Q: The target is DNA-directed RNA polymerase subunit beta from Nocardia.

Target sequence: MQVWPGGHIVAKANGYAAFTMPTSLGIRVKAELKTRGVAWGPIVAHLRANRWTFLVAWDPGLDTGATLDAELMRANVTLLRDGGGGEIAFPSPAPSSVHREWVVNPNSSYRPPAAAVLAAIRHCEHDERRSSW

Starting minibinder: MKVEVTNGPFDIDDPELLRKILEQVKFIIKIFMGEELDITVFYEDQEIKVHASKSGVIKFHLNKKYADIVFDVMKDLQ

Predicted complex (target, then binder):
């Protein structure tokens, strides 16, 4: 019996970007994007990790300094980019691959701007932190 | 867009499952259309390697006996 990462498909692309976050945050971010009129790009659920990955279009103007890194870390959000060494894992129809599903299926190369998804993350985290006062 | 098949060791007893796997590979290629892209499919201790170049050449590394399935699935990229 082989349990190599659930019979999955991995990809490494130049120019990719993605936000990976806890599922509970992902649900709220997905809803907030709709409220803002931002169309969803592909979204993958990682069921074992209980996380969602939002594929985004990289925005060269997005400031990715230590302040952003700390903010994302507090929200348990990971920003994945090319040059960071990461591969993106995708669902596979293989019978042993029950650990990943599409939340939003790809049907084109469309991905929302990274800045739009980050704004939705910030909104959802601001409301949550305010509520916990 | 040009599809090539390079003979490799990947072999499967289930051509219908292979077709489904290749359909998912096609979706990933469409997401990253126009980019350098490396895809690895893991199945039963075996791998399919796929490389899509910016030039539009897509190379599949698996048993050449499956070349017709690859060409059929990928025909709308060409």
């Amino acid at each position: 019996m082989q349990v190599w990462p659930g019979g999955h498909i991995v990809a490494k692309a130049n120019g990719y970007a993605a936000f990976t976050m806890p599922t509970s945050l992902g649900i709220r971010v997905k809803a907030e994007l709709k409220t803002r009129g931002v169309a969803w790009g592909p979204i993958v659920a990682h069921l074992r990790a209980n996380r969602w990955t939002f594929l985004v279009a990289w925005d060269p103007g997005l400031d990715t300094g230590a302040t952003l890194d700390a903010e994302l870390m507090r929200a348990n959000v990971t920003l994945l980019r090319d040059g960071g060494g990461g591969e993106i894992a995708f669902p596979s129809p293989a019978p042993s691959s029950v650990h990943r599903e599409w939340v939003v299926n790809p049907n084109s190369s469309y991905r929302p701007p990274a800045a739009a998804v980050l704004a939705a993350i910030r909104h959802c985290e601001h409301d949550e932190r305010r509520s916990s006062w | 867009m040009k599809v090539e098949v390079t003979n490799g060791p990947f072999d499967i007893d289930d051509p219908e499952l292979l077709r489904k796997i290749l359909e998912q590979v096609k979706f990933i290629i469409k997401i990253f259309m126009g980019e350098e892209l490396d895809i690895t499919v893991f199945y039963e201790d075996q791998e399919i390697k796929v490389h899509a170049s910016k030039s539009g050449v897509i190379k599949f590394h698996l048993n050449k006996k499956y070349a017709d399935i690859v060409f059929d699935v990928m025909k709308d990229l060409q």

A: All structures and binding effects here are computed, not measured.

Q: What happens when the binder takes F to L at position 27, E to Q at 35 and E to K at 44?

A: Predicted binding is stronger, so this variant becomes the running best. Binder loop residue Q35 hydrogen-bonds to the target's R111 and N14 backbone, where glutamate only grazed N14. Its amide can donate hydrogen bonds, which may help, though no edit is isolated. L27 keeps the contact with target P106, and K44 hardly reaches the target.

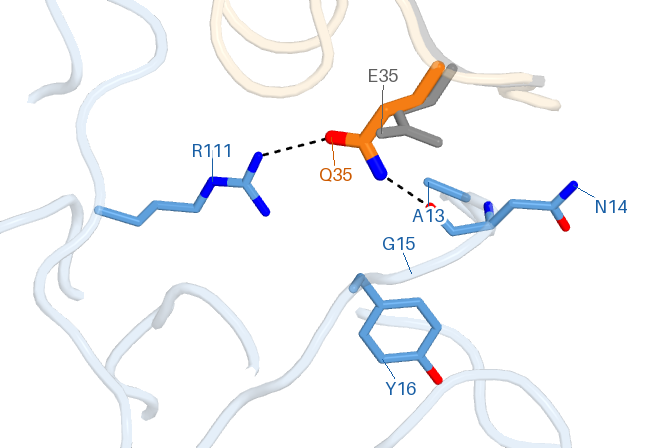
E to Q at position 35 near target N14 and R111, with the old side chain gray, the new one orange and target residues blue. In every panel, a dashed line is a polar contact in that particular model; a bond that most other predictions lack is treated as absent in the text.

Q: Next, L to Y at position 17 and I to M at 28?

A: Computed binding goes down sharply. In the binder's first helix, Y17 adds hydrogen bonds to the target backbone at G6 and A94, but M28 loses target I9, keeping only F90. Flexible methionine may fit less snugly than branched isoleucine.

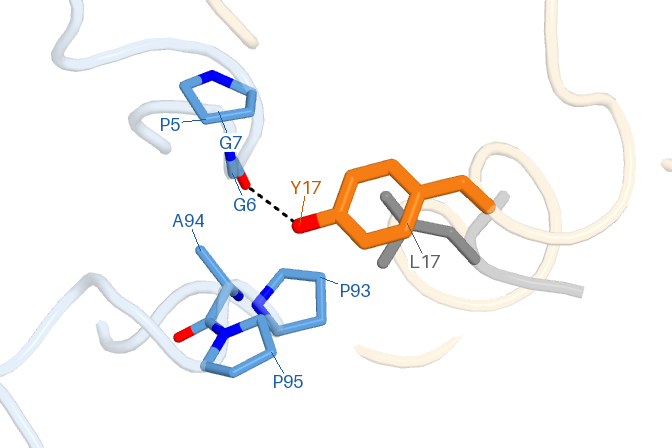
L to Y at position 17, beside target G6, P93 and A94.

Q: How about I to L at position 39 with F to A at 42?

A: The pair is predicted to be very damaging. Both sit on the binder strand that pairs with the target. L39 gains packing on target A11, while A42 keeps its backbone bond to target H8 but no longer packs against it. Losing the ring plausibly costs more than leucine adds.

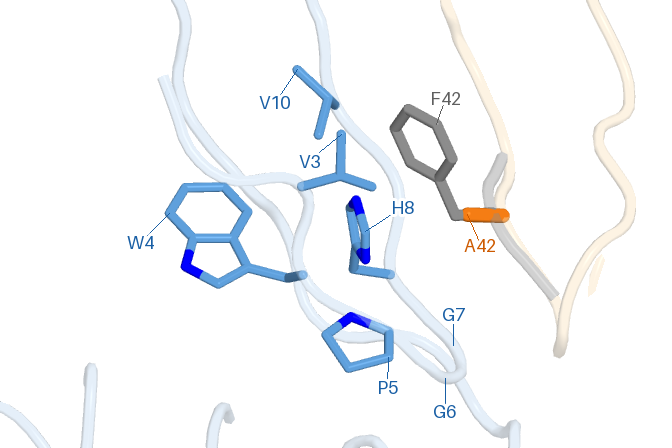
F to A at position 42, near target H8 and V10.

Q: And F to M at position 32 with I to V at 39?

A: This variant is far less likely to bind, by the model. Binder loop residue F32 nestles among target A13, Y16, F90 and R111; methionine retains only Y16. The loop's hydrogen bonds to target N14 and R111 also vanish, suggesting that the ring anchors it. Position 39 stays marginal.

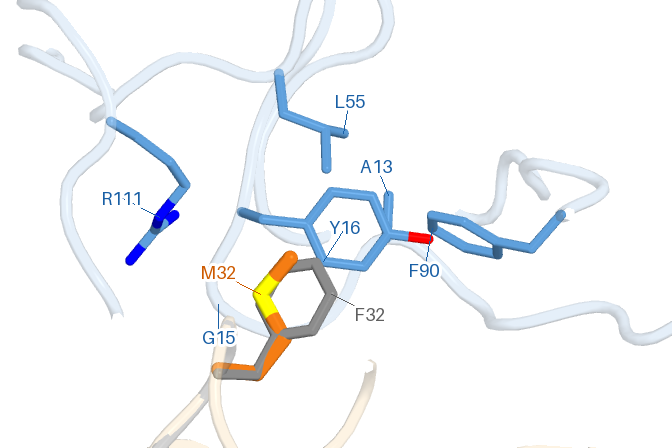
F to M at position 32, among target A13, Y16, F90 and R111.

Q: What of I to Y at position 21, I to T at 31 and L to W at 37?

A: Predicted binding is much weaker. Binder Y21 adds target I9, and W37 still meets target A13. T31 makes a backbone bond to target R111 but gives up isoleucine's packing on P42, L55 and P106. Small, polar threonine probably covers that nonpolar patch poorly.

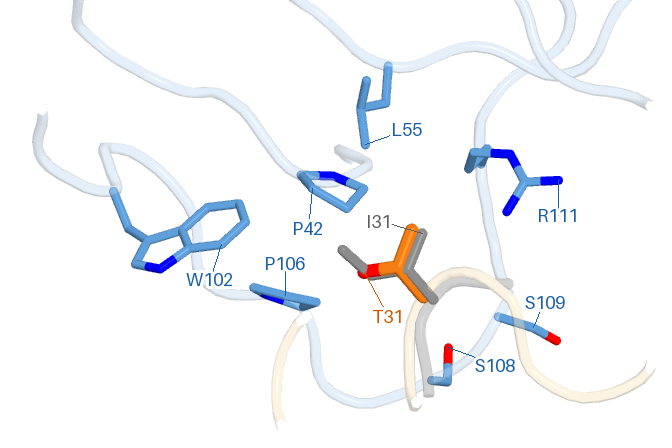
I to T at position 31, facing target P42, L55 and P106.

Q: Suppose I to Y at position 21 comes with Q to V at 24?

A: Computed binding goes down. Both helix residues now touch target I9 and P93, but valine cannot make glutamine's hydrogen bond to target W102, and binder I28 loses I9. Either the missing bond or crowding by tyrosine could be responsible.

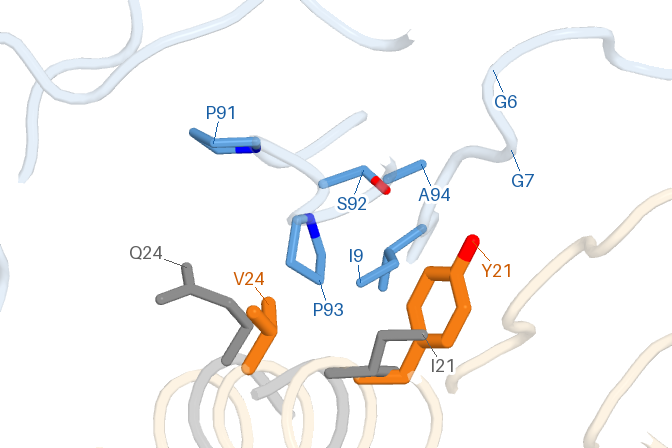
Q to V at position 24 and I to Y at 21, near target I9 and P93.

Q: What about L to M at position 17 and F to A at 32?

A: Together they are predicted to be damaging. Binder M17 extends from target P93 to A94 and P95. A32, however, touches only target Y16, and the loop again loses its bonds to N14 and R111, consistent with the ring holding it in place.

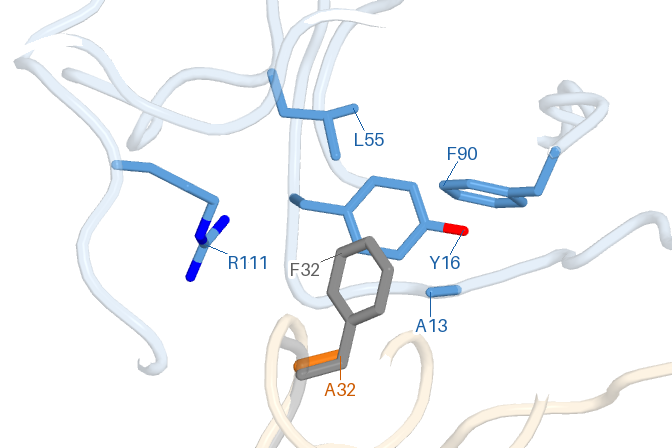
F to A at position 32, near target Y16 and F90.

Q: How does the binder fare with I to K at position 31, E to K at 36 and T to V at 40?

A: It is much less likely to bind, by the model, which finds no reliable placement, so new contacts cannot be read. Previously, binder E36 and T40 bonded to the target through their backbones, while I31 covered a nonpolar patch. A charge there is a plausible culprit.

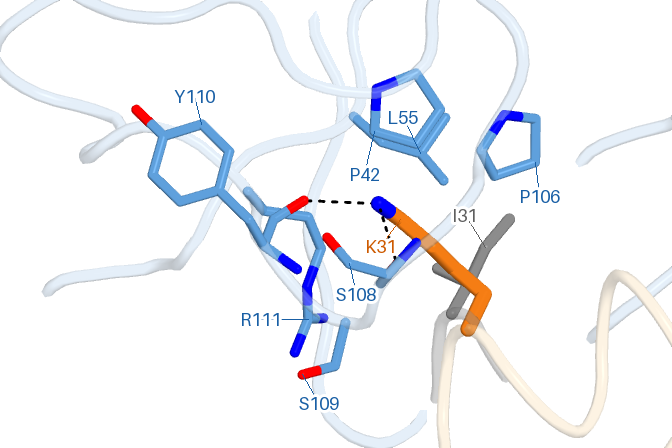
I to K at position 31, with target P42, L55 and P106.

Q: Next, T to V at position 6 and I to M at 21?

A: Computed binding goes up, and both edits join the running best. Binder position 6, in the first strand, makes no lasting target contact either way. M21 rests on target P93 as isoleucine did, and binder I28 loses target I9. The contacts do not explain the gain.

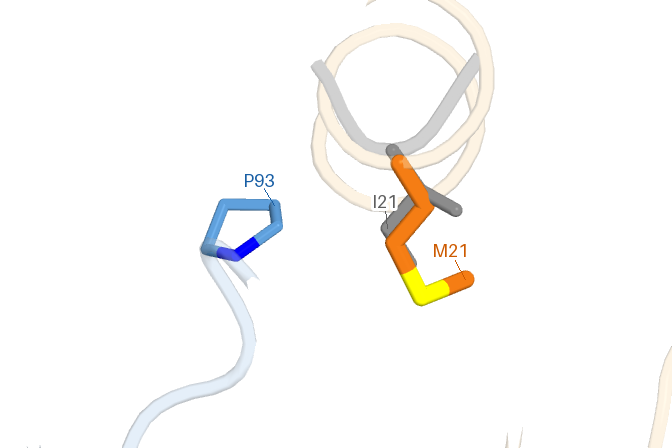
I to M at position 21, beside target P93.

Q: What follows from K to H at position 20, Q to N at 35 and F to L at 42?

A: Predicted binding is far weaker. Binder H20 and L42 keep their contacts with target P93 and H8, respectively. N35 loses the hydrogen bonds to target N14 and R111, perhaps because asparagine is one carbon shorter than glutamine.

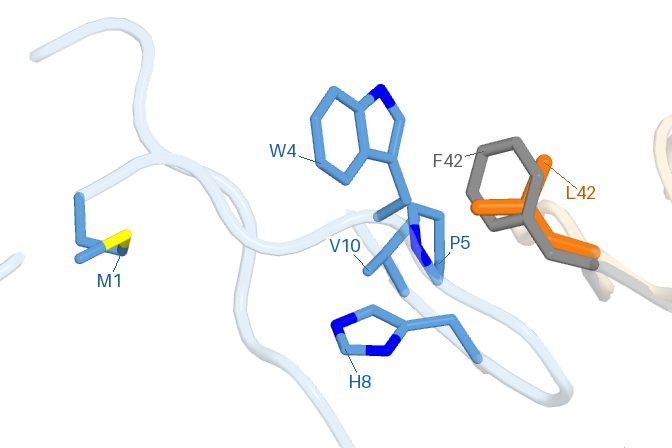
F to L at position 42, near target H8 and V10.

Q: And Q to L at position 24, D to E at 38 and D to S at 45?

A: The combination is predicted to be highly damaging. Binder E38 preserves the backbone bond to target K12, and S45 only brushes V3. L24 still meets target I9 but trades its hydrogen bond to W102 for packing. As with valine, a nonpolar contact seems a poor substitute.

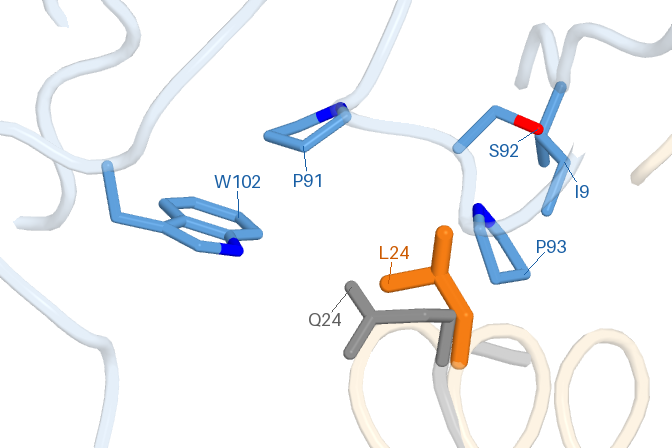
Q to L at position 24, near target I9 and W102.

Q: What if I to M at position 28 is paired with F to M at 32?

A: Computed binding drops steeply. Binder M28 reaches target I9 as well as F90, but M32 again keeps only Y16, and binder I31 slips off target P42 and L55. This end of the helix appears to seat badly with two flexible side chains.

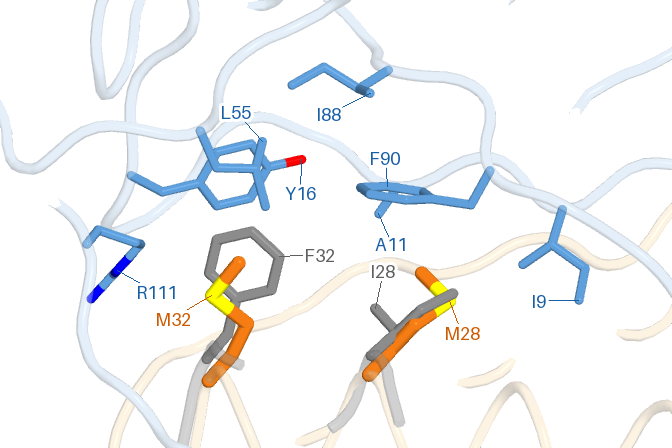
F to M at position 32 and I to M at 28, near target I9, Y16 and F90.

Q: How about L to I at position 17, F to T at 32 and Q to M at 35?

A: By the model, binding is far less likely. Binder I17 shifts from target P93 toward A94, and T32 holds only target Y16. M35 lies against target G15 without glutamine's hydrogen bonds. The loop thus loses both ring and amide, probably loosening its grip.

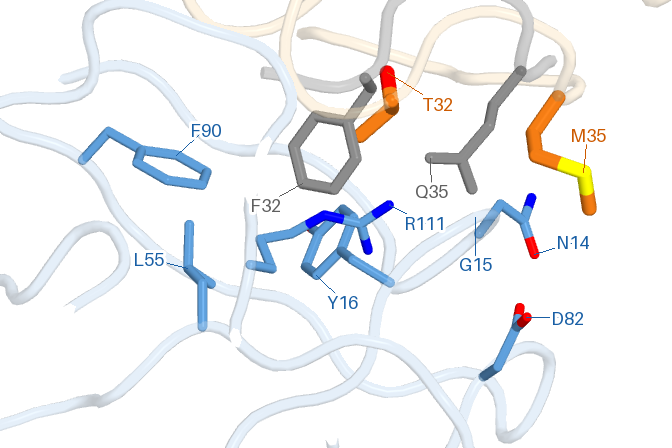
F to T at position 32 and Q to M at 35, near target G15, Y16 and R111.

Q: Next, I to F at position 28 and K to R at 30?

A: Predicted binding is much weaker. Binder position 30 remains peripheral. F28 adds target I9 and W102 to F90, yet binder I31 loses target P42 and L55, and Q35 its bond to R111. The bulky ring may push its neighbors out of place.

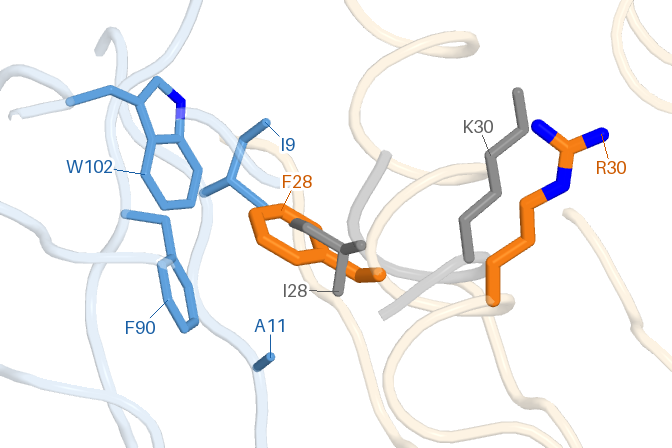
I to F at position 28 and K to R at 30, with target I9, F90 and W102.

Q: What does L to Y at position 17 do alongside I to V at 39?

A: Computed binding goes down. Binder Y17 keeps target P93, swaps P95 for A94 and hydrogen-bonds to the A94 backbone. V39, like isoleucine, scarcely meets the target strand. These contacts give no clear reason for the loss.

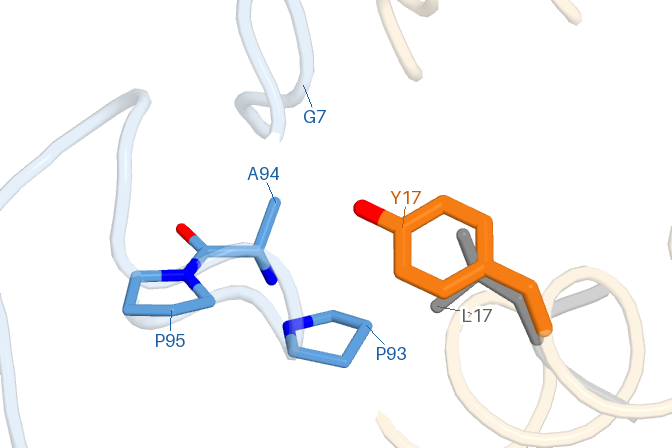
L to Y at position 17, beside target P93, A94 and P95.

Q: And Q to K at position 24, E to I at 36 and D to Y at 45?

A: The variant is predicted to bind more weakly. Binder I36 adds packing on target N14, and Y45 on V3 and P5. K24 moves to target P93, abandoning I9 and the W102 hydrogen bond. That fits a need for glutamine's amide here.

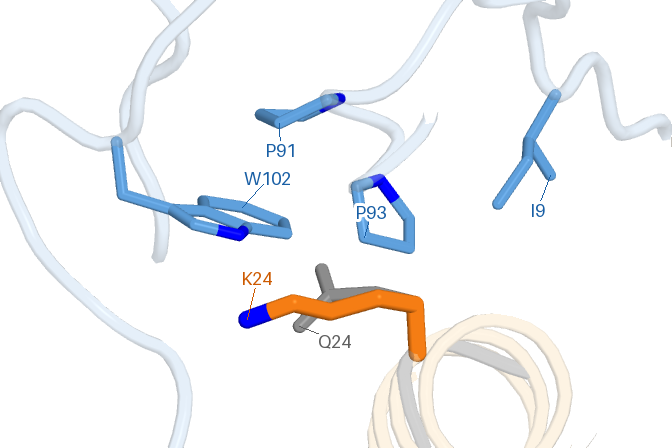
Q to K at position 24, near target I9, P93 and W102.

Q: What about F to W at position 32 and M to E at 33?

A: This pair is predicted to be advantageous and is carried into the running best. Binder W32 keeps target A13, Y16 and F90 and trades R111 for L55 and I88, while Q35 loses its R111 bond. E33 has no stable contact, where methionine grazed target S109. The larger ring probably fills the hydrophobic pocket better.

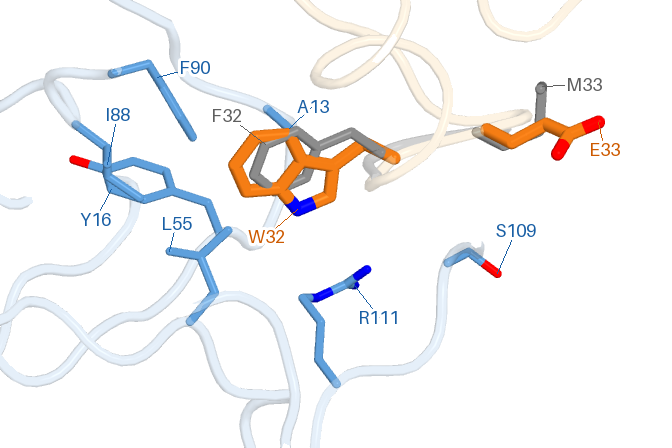
F to W at position 32 and M to E at 33, with target Y16, L55, I88 and F90.

Q: Suppose W to F at position 32 and E to M at 33 come with D to N at 45?

A: Predicted binding is weaker. Binder F32 and Q35 regain target R111, but the ring no longer reaches L55 and I88. M33 and N45 only skim the target. This near reversal supports the value of tryptophan, without separating it from E33.

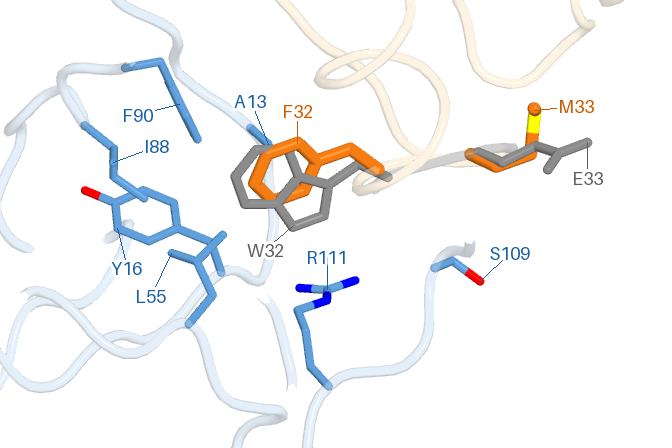
W to F at position 32 and E to M at 33, near target L55, I88 and R111.

Q: How about L to V at position 17 and F to P at 42?

A: Computed binding falls a long way. The shorter binder V17 loses target P93 and A94. P42 packs against target G7 and H8 but loses the backbone bond to H8. Proline has no backbone NH, so it likely frays the strand pairing.

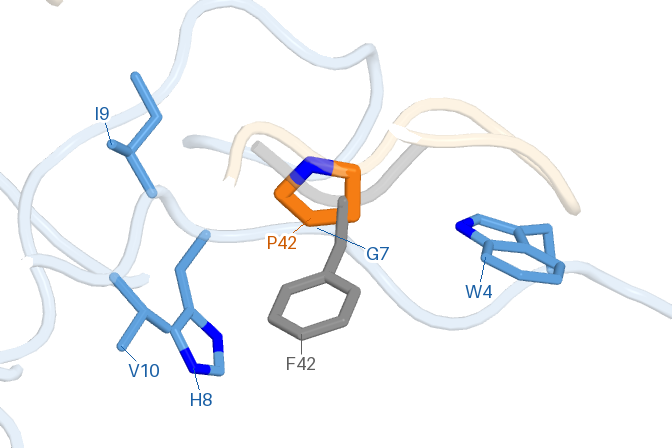
F to P at position 42, beside target G7 and H8.

Q: Which design is best overall?

A: The variant that introduces W32 and E33, also carrying V6, M21, L27, Q35 and K44. Its predicted binding is far stronger than the starting design's, with a confidently modelled interface.

Final sequence: MKVEVVNGPFDIDDPELLRKMLEQVKLIIKIWEGQELDITVFYKDQEIKVHASKSGVIKFHLNKKYADIVFDVMKDLQ

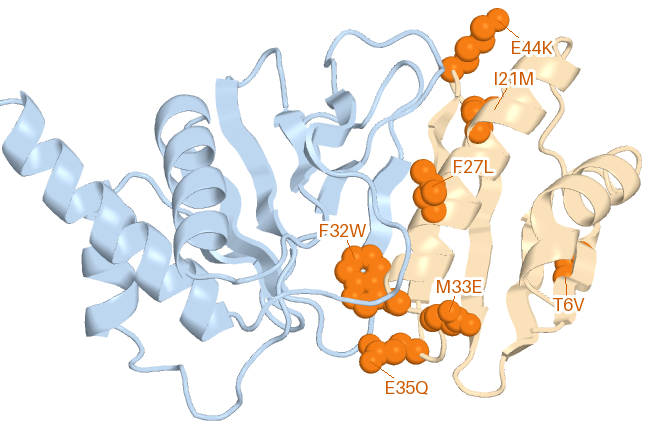
The final complex, with the target pale blue, the binder pale orange and side chains that differ from the start as orange spheres.

Q: What does this target want from a binder?

A: The predictions favor a large aromatic at binder position 32, preferably tryptophan, against target A13, Y16, L55, I88 and F90. They favor isoleucine at 28 on target F90 and at 31 on P42, L55 and P106, glutamine at 24 bonding to W102, and leucine at 17 with methionine at 21 on P93. Binder positions 36, 38, 40 and 42 should keep their backbone bonds to target N14, K12, V10 and H8, with glutamine favored at 35 and phenylalanine at 42.

They disfavor nonaromatic residues at 32, polar or charged ones at 31, methionine or phenylalanine at 28, tyrosine at 17 or 21, and proline in the pairing strand. Since edits always come in groups, each preference is an inference, and extra contacts alone do not ensure stronger predicted binding.